Researcher: The target is a Roadblock/LAMTOR2 domain-containing protein from the Asgard group.

Target sequence: MEDIETILSDFSQSTGVNTIVVASRSGIPIETFAPDDSEDLKEALSAAASGIIHISEYVSDLLQFKGVRDIQINVPGDKHIVAVSAGQNALVMAVLEGEAYVSQAITLVFIAQKIERILAKKPELLPPGDKYIPDYDEDFDENLIIPDIPED

Starting binder: NRILRMARDQVKVVKVLKWIAVIRKLHLKAMKNKMSDEEIKETWKELKEEAKEELRELYEELVEEFEEAEQ

Computed backbone of the complex, before any changes:
Amino acid sequence: MEDIETILSDFSQSTGVNTIVVASRSGIPIETFAPDDSEDLKEALSAAASGIIHISEYVSDLLQFKGVRDIQINVPGDKHIVAVSAGQNALVMAVLEGEAYVSQAITLVFIAQKIERILAKKPELLPPGDKYIPDYDEDFDENLIIPDIPED
Amino acid sequence: NRILRMARDQVKVVKVLKWIAVIRKLHLKAMKNKMSDEEIKETWKELKEEAKEELRELYEELVEEFEEAEQ
Repeated sequence: MEDIETILSDFSQSTGVNTIVVASRSGIPIETFAPDDSEDLKEALSAAASGIIHISEYVSDLLQFKGVRDIQINVPGDKHIVAVSAGQNALVMAVLEGEAYVSQAITLVFIAQKIERILAKKPELLPPGDKYIPDYDEDFDENLIIPDIPED
Repeated sequence: NRILRMARDQVKVVKVLKWIAVIRKLHLKAMKNKMSDEEIKETWKELKEEAKEELRELYEELVEEFEEAEQ
């Protein structure tokens, strides 16, 4: 059985990608492969990936679409930051580059699916307490926080 | 009620990030302190209520700021 570390290192070795983060949906790193990056940057990227995915899901919900498959941020220099969900509990983000980034992004989606299956079998890799935190909390929702706004 | 809707819409976006921050804070506390399930449940309730109050305060501040900008 492959572990997450091996999956990331194999992807990096075959593609040259050298920044990969696997984190909980709350942005806590589970596994990173980023040999040239500081620990502070790896933690910041994990947190940022969480924010990006959640905001994207909010936009998808506003438009009444069904979820988010991936997010791509294209930056100058032929680099592409790609984030994908790994099931309901985790996420993956990587910095892809070059002409092969489209195929690398497709591979990253398959990698996220492998990670989802691993985490289903090894939930101890996720932060403690996830089972007490729903994906949706009615008590935290807007109609308990912000007063109703009268219609025009 | 346009100002009220503008403030609400902005607070809804902030709420998305605040939700993540609350969960992340809980997870970090639970990992550092090796919290029991009961401690996690209690802490979750406390952090959630703190976040709700912060969002209410932000809403009120935004309404005031947007009203001032339109004067």

Modeller: All structures and binding effects here are computed, and none has been measured experimentally.

Researcher: In the binder's first helix, R5 touches target I149 and pairs with D152, while I23 meets target S26 and I133. Would R to Y at position 5 plus I to G at position 23 change binding?

Modeller: Yes, predicted binding weakens, so the start remains the working design. No reliable bound arrangement emerges. Glycine may sacrifice packing and helix stability, and tyrosine cannot form the salt bridge.

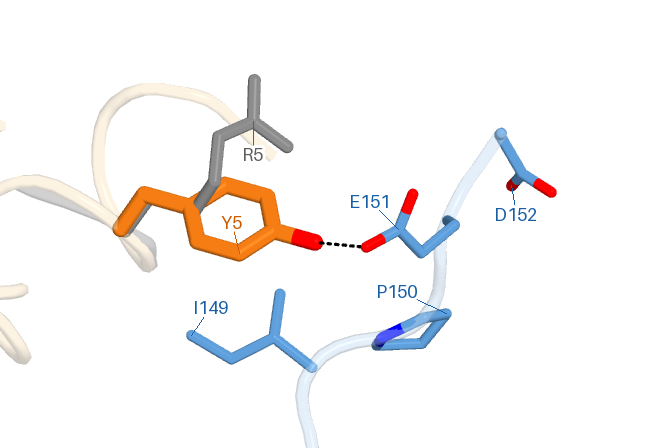
R to Y at position 5 near target I149 and D152, with the old side chain gray, the new orange and target residues blue. The close-ups each come from a single predicted structure, whose polar contacts are dashed; the text follows the consensus of the predictions, so the two can differ.

Researcher: Binder L26 and W44, one on each helix, both touch target I133. What happens with L to W at position 26 and W to I at position 44?

Modeller: Binding likely drops sharply, and the binder's placement becomes uncertain. Relocating the bulky ring may spoil the fit around I133.

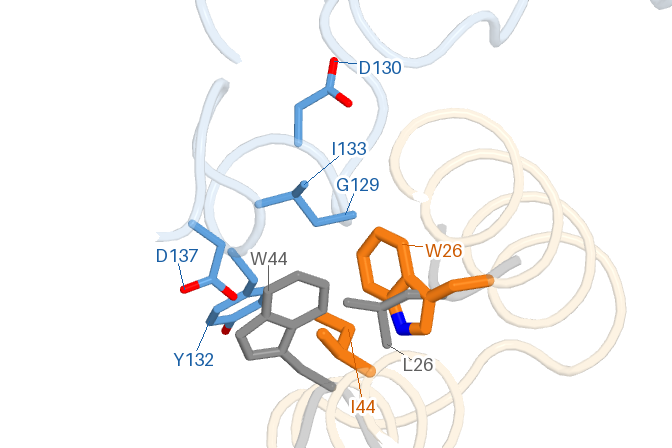
L to W at position 26 and W to I at position 44, near target I133.

Researcher: Binder A30 grazes target P128, and second-helix K41 rests on target Y132. What's the outcome of A to I at position 30 with K to E at position 41?

Modeller: No meaningful predicted shift, so neither is kept. I30 sits against P128, but E41 hardly reaches Y132, and binder I40 trades target P128 and G129 for Y132. Gains and losses may cancel.

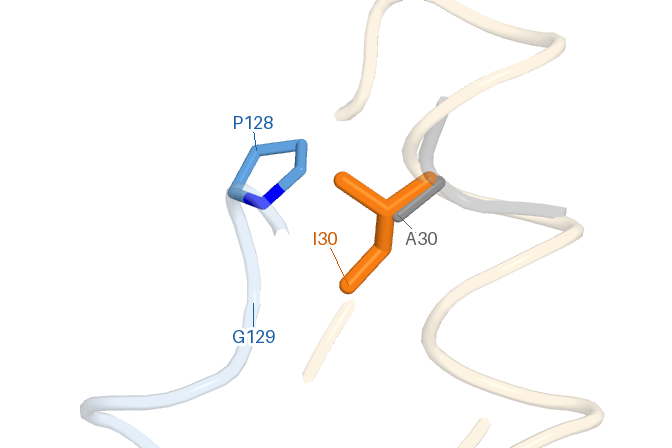
A to I at position 30, near target P128 and G129.

Researcher: First-helix H27 hydrogen-bonds to target S26 and D130 and touches I28 and P127; second-helix A51 meets target F140. Briefly: H to S at position 27, A to M at position 51, and binding?

Modeller: A large predicted improvement, making this the working design. S27 touches target P128 and hydrogen-bonds to the G129 backbone, while M51 finds no consistent partner. Binder I23 and L26 now reach G129 too, suggesting that serine lets the helix settle closer, though neither substitution is isolated.

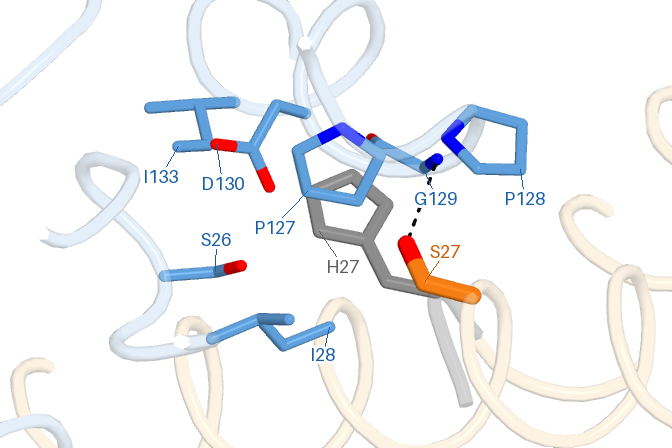
H to S at position 27, near target S26, P128, G129 and D130.

Researcher: First-helix W19 now hydrogen-bonds to target I133's backbone and touches D135 and Y136; second-helix D37 has no stable contact. Report the expected outcome of W to K at position 19 with D to E at position 37.

Modeller: Likely improved, and both join the working design. K19 bonds to target D135's backbone, touches F140 and forms a salt bridge with D141, while E37 reaches target Y132. Lysine plausibly suits this acidic stretch, though glutamate's extra length may contribute.

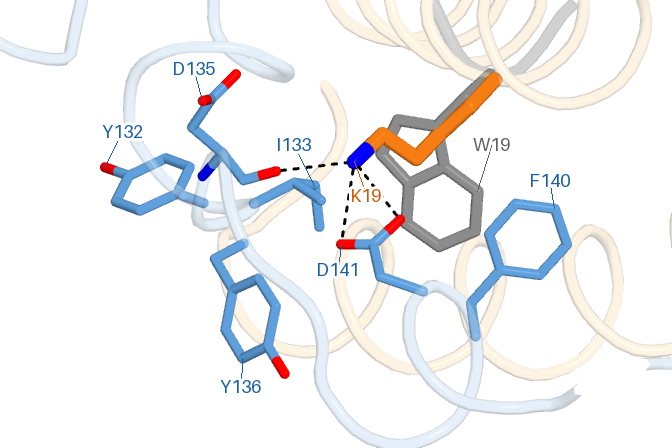
W to K at position 19, near target D135, F140 and D141.

Researcher: First-helix L4 touches target I149, and second-helix K48 pairs with target D137 and D139. Tell me plainly whether L to I at position 4 with K to I at position 48 helps or harms.

Modeller: It harms predicted binding. I4 loses its hold on I149, and I48 retains only target F140. Losing the salt bridges probably matters, as may binder N1's detachment from the target's tail.

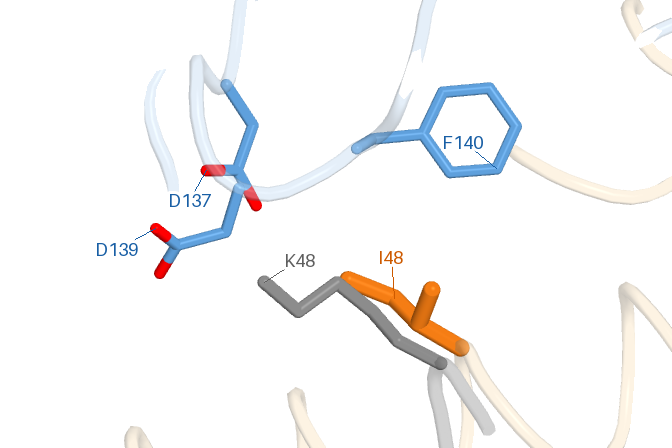
K to I at position 48, near target D137, D139 and F140.

Researcher: First-helix K15 hydrogen-bonds to the target backbone at F140, D141 and N143; binder I23 meets target S26, G129 and I133. Would K to A at position 15 with I to Q at position 23 alter binding?

Modeller: Yes, it is expected to weaken. A15 only brushes F140, and Q23 bonds to G129's backbone but leaves I133. Alanine's inability to replace lysine's hydrogen bonds is one plausible cause.

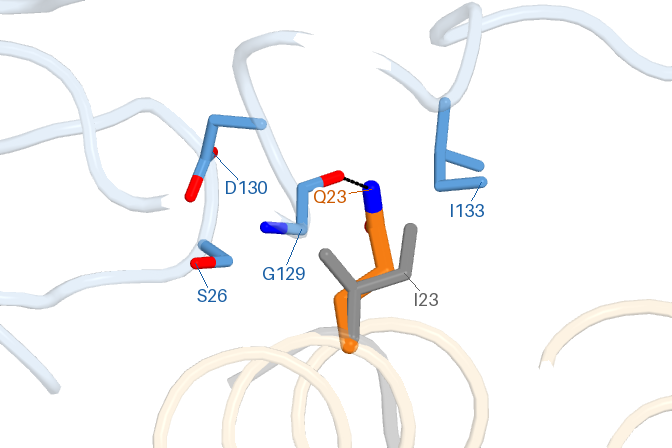
I to Q at position 23, near target S26, G129 and I133.

Researcher: Binder I23 has those same contacts, and K41 skims target Y132 and I133. What happens with I to H at position 23 and K to E at position 41?

Modeller: Binding likely falls steeply. H23 gains target D130 and a G129 backbone bond but loses I133, while E41 leans on Y132. Since E41 appeared in a neutral variant earlier, suspicion falls on losing isoleucine's nonpolar fit.

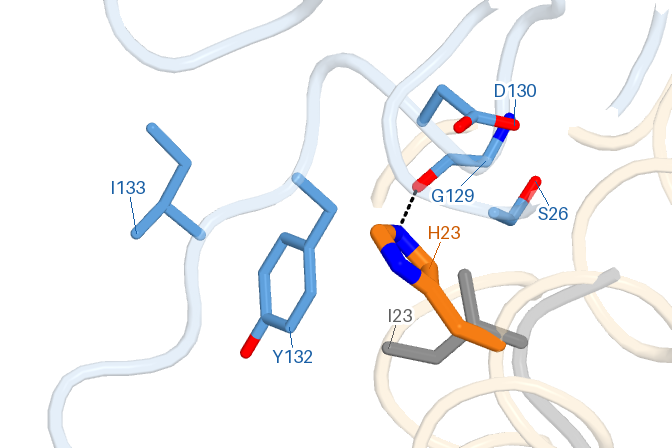
I to H at position 23, near target G129, D130 and I133.

Researcher: First-helix K12 lies against target Y58, and binder L26 against target I133. Briefly: K to R at position 12, L to F at position 26, and binding?

Modeller: The pair impairs predicted binding. Both residues keep their partners, so the contacts leave this unexplained.

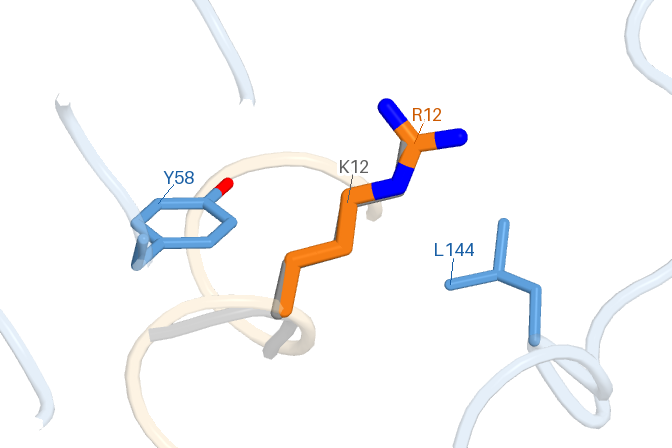
K to R at position 12, near target Y58 and L144.

Researcher: Binder K15 holds the target backbone, while W44 touches target I133 and hydrogen-bonds to D137. Report the expected outcome of K to L at position 15 with W to M at position 44.

Modeller: Likely greatly impaired. L15 contacts target F140, E142 and I145, and M44 shifts to target Y132. Neither side chain can donate a hydrogen bond, and packing apparently cannot compensate.

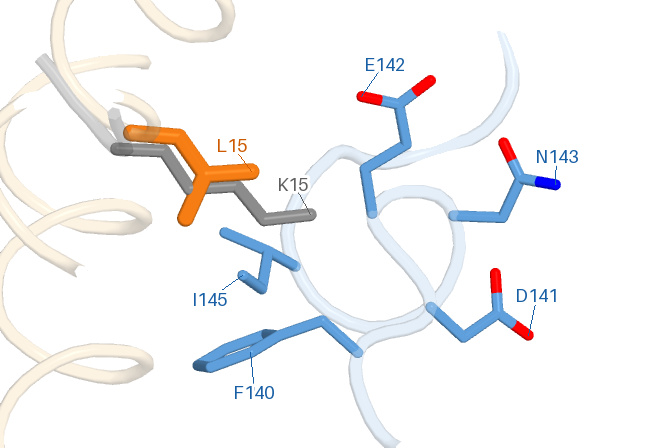
K to L at position 15, near target F140, E142 and I145.

Researcher: Binder K15 also lies against target F140, D141 and I145, and first-helix M31 against target P128. Does K to H at position 15 with M to V at position 31 help or harm?

Modeller: It harms modelled binding severely. V31 still meets P128, but H15 keeps only its F140 packing. Histidine probably lacks the reach and charge that suit lysine to those backbone oxygens.

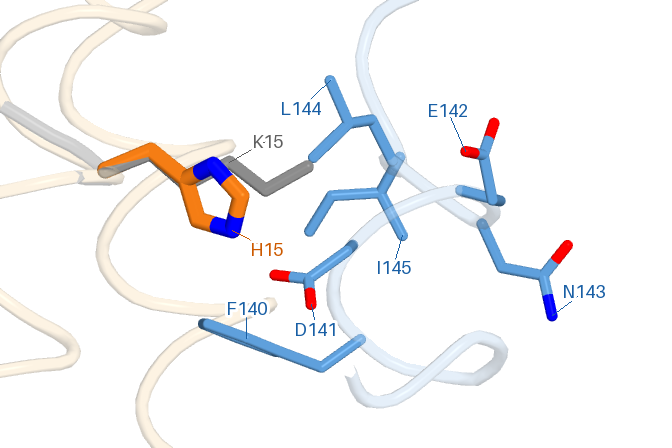
K to H at position 15, near target F140, D141 and N143.

Researcher: Binder K12 touches target Y58, and binder S27 bonds to target G129. Would K to L at position 12 with S to R at position 27 leave binding any different?

Modeller: Yes, much weaker in the prediction. L12 scarcely meets Y58. R27 gains contacts, including a salt bridge with target D130, but binder I20 and I23 lose target S50 and S26, respectively. Arginine's bulk may displace the helix.

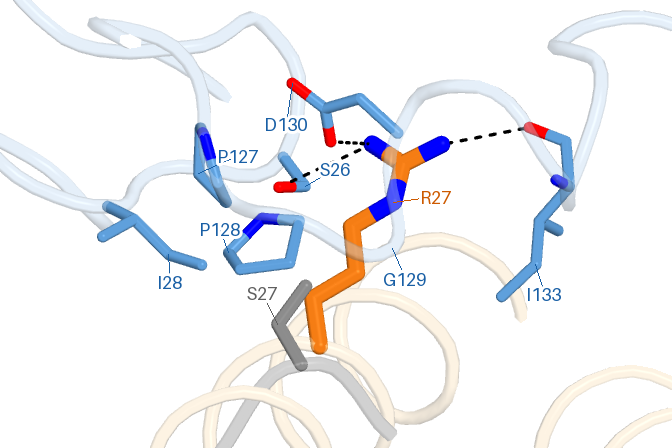
S to R at position 27, near target S26, D130 and I133.

Researcher: First-helix R24 bonds to target S26's backbone and touches I28, while binder K12 meets target Y58. What happens with K to Q at position 12 and R to S at position 24?

Modeller: Binding likely goes far down, with no dependable complex to inspect. Removing two positive charges may reduce attraction to this acidic target.

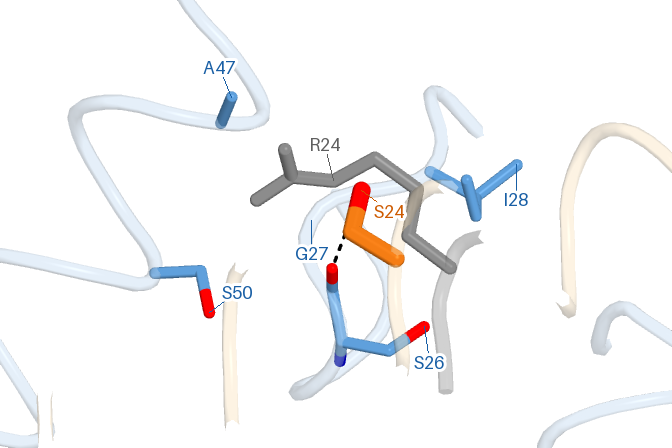
R to S at position 24, near target S26 and I28.

Researcher: N1, in the binder's opening loop, bonds to target P150's backbone; it and first-helix R8 touch target I149. What's the outcome of N to Q at position 1 with R to P at position 8?

Modeller: A large predicted reduction. Q1 keeps I149 but loses P150, and P8 meets target I146 instead. Proline probably distorts the helix, consistent with binder K15 losing backbone bonds.

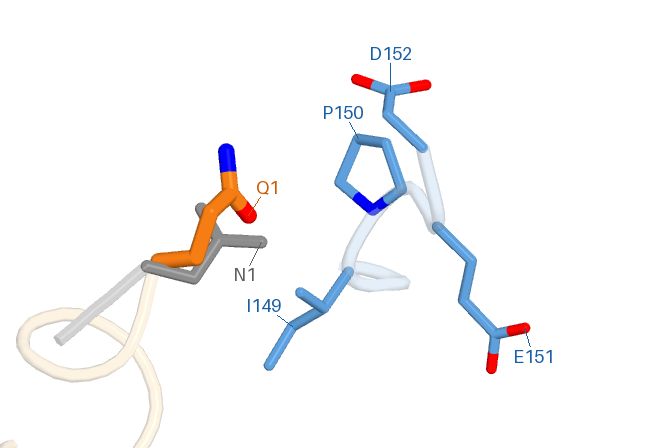
N to Q at position 1, near target I149 and P150.

Researcher: Binder K19 pairs with target D141, and binder K48 with target D137 and D139. Briefly: K to G at position 19, K to R at position 48, and binding?

Modeller: Impaired, by prediction. G19 merely grazes target Y136, while R48 keeps D139 but loses D137. Reduced charge pairing and a more flexible helix could both contribute.

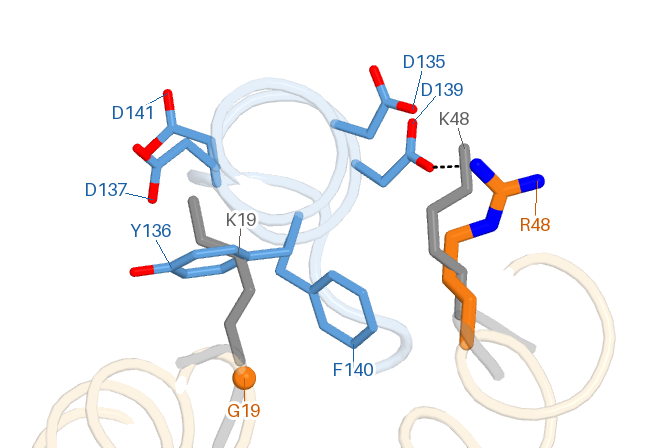
K to G at position 19 and K to R at position 48, near target D137, D139 and D141.

Researcher: First-helix V13 brushes target I55 and Y58, and binder R24 bonds to target S26. Report the expected outcome of V to L at position 13 with R to S at position 24.

Modeller: Likely impaired relative to the working design. L13 packs more fully against both neighbours, and S24 still touches target S26 and I28. Losing arginine's charge and backbone bond may outweigh the added packing.

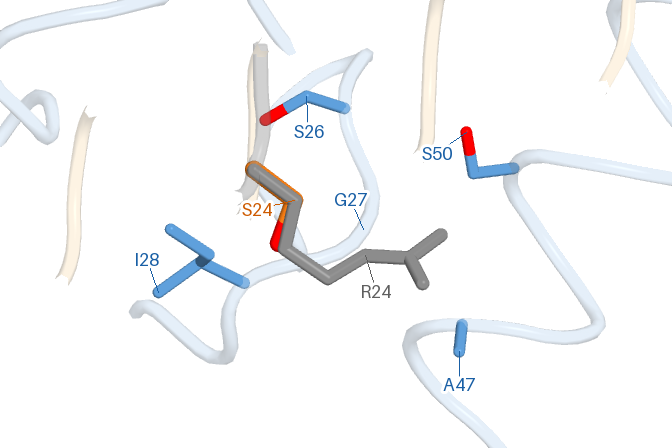
R to S at position 24, near target S26, G27 and I28.

Researcher: Binder L4 rests on target I149, and binder S27 bonds to target G129. Does L to V at position 4 with S to V at position 27 help or harm?

Modeller: It greatly harms predicted binding, leaving no trustworthy placement. Valine may be too short at position 4, and it lacks serine's hydrogen-bonding hydroxyl at 27.

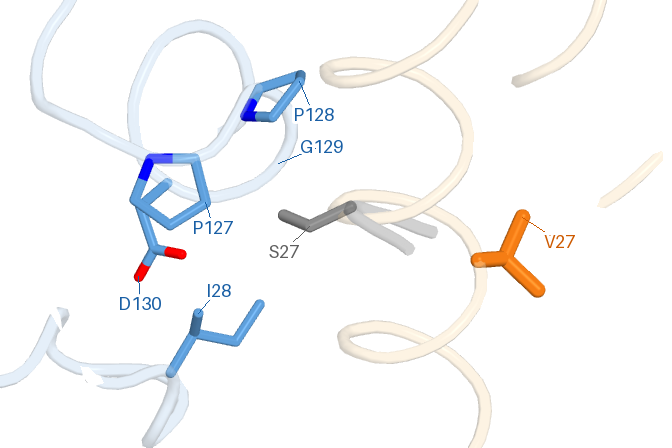
S to V at position 27, overlaid on the working design's pose near target P128 and G129.

Researcher: First-helix D9 skims target Y58, and binder K15 holds the backbone around target D141. Would D to E at position 9 with K to L at position 15 change binding?

Modeller: Yes, predicted binding weakens. E9 remains marginal, while L15 again meets target F140, E142 and I145 without hydrogen bonds. Binder K19 and K48 also lose salt bridges, suggesting that K15 steadies its surroundings.

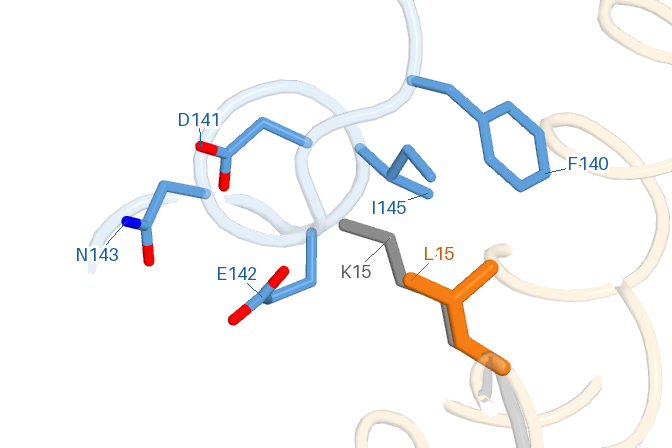
K to L at position 15, near target F140, D141 and N143.

Researcher: Which design is best overall?

Modeller: The one with H to S at position 27, A to M at position 51, W to K at position 19 and D to E at position 37. Its interface is confidently modelled, and it is predicted to bind far better than the start.

Final binder: NRILRMARDQVKVVKVLKKIAVIRKLSLKAMKNKMSEEEIKETWKELKEEMKEELRELYEELVEEFEEAEQ

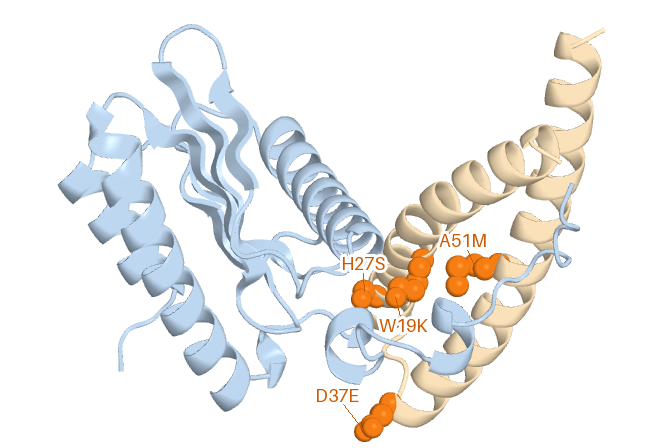
The final complex, with the target pale blue, the binder pale orange and substituted side chains as orange spheres.

Researcher: What does this target want from a binder?

Modeller: The predictions favor lysines at binder positions 15, 19 and 48, facing the backbone oxygens and acidic side chains between target D135 and N143. They also favor small, polar S27 beside target G129, R24 against target S26's backbone, and hydrophobic I23, L26 and W44 around target I133.

Binder V16, L17 and I20, never varied, cover the target helix from S50 to Y58. Binder M51 and L55 meet target F140 in the final complex, while binder N1 and L4 hold the tail around target I149.

Substitutions came in pairs, so individual preferences remain inferences. Still, the predictions argue against replacing K15, glycine or proline in the first helix, polar residues at 23, aromatic rings at 26, and bulky or nonpolar residues at 27. New contacts can accompany weaker predicted binding when existing ones are lost.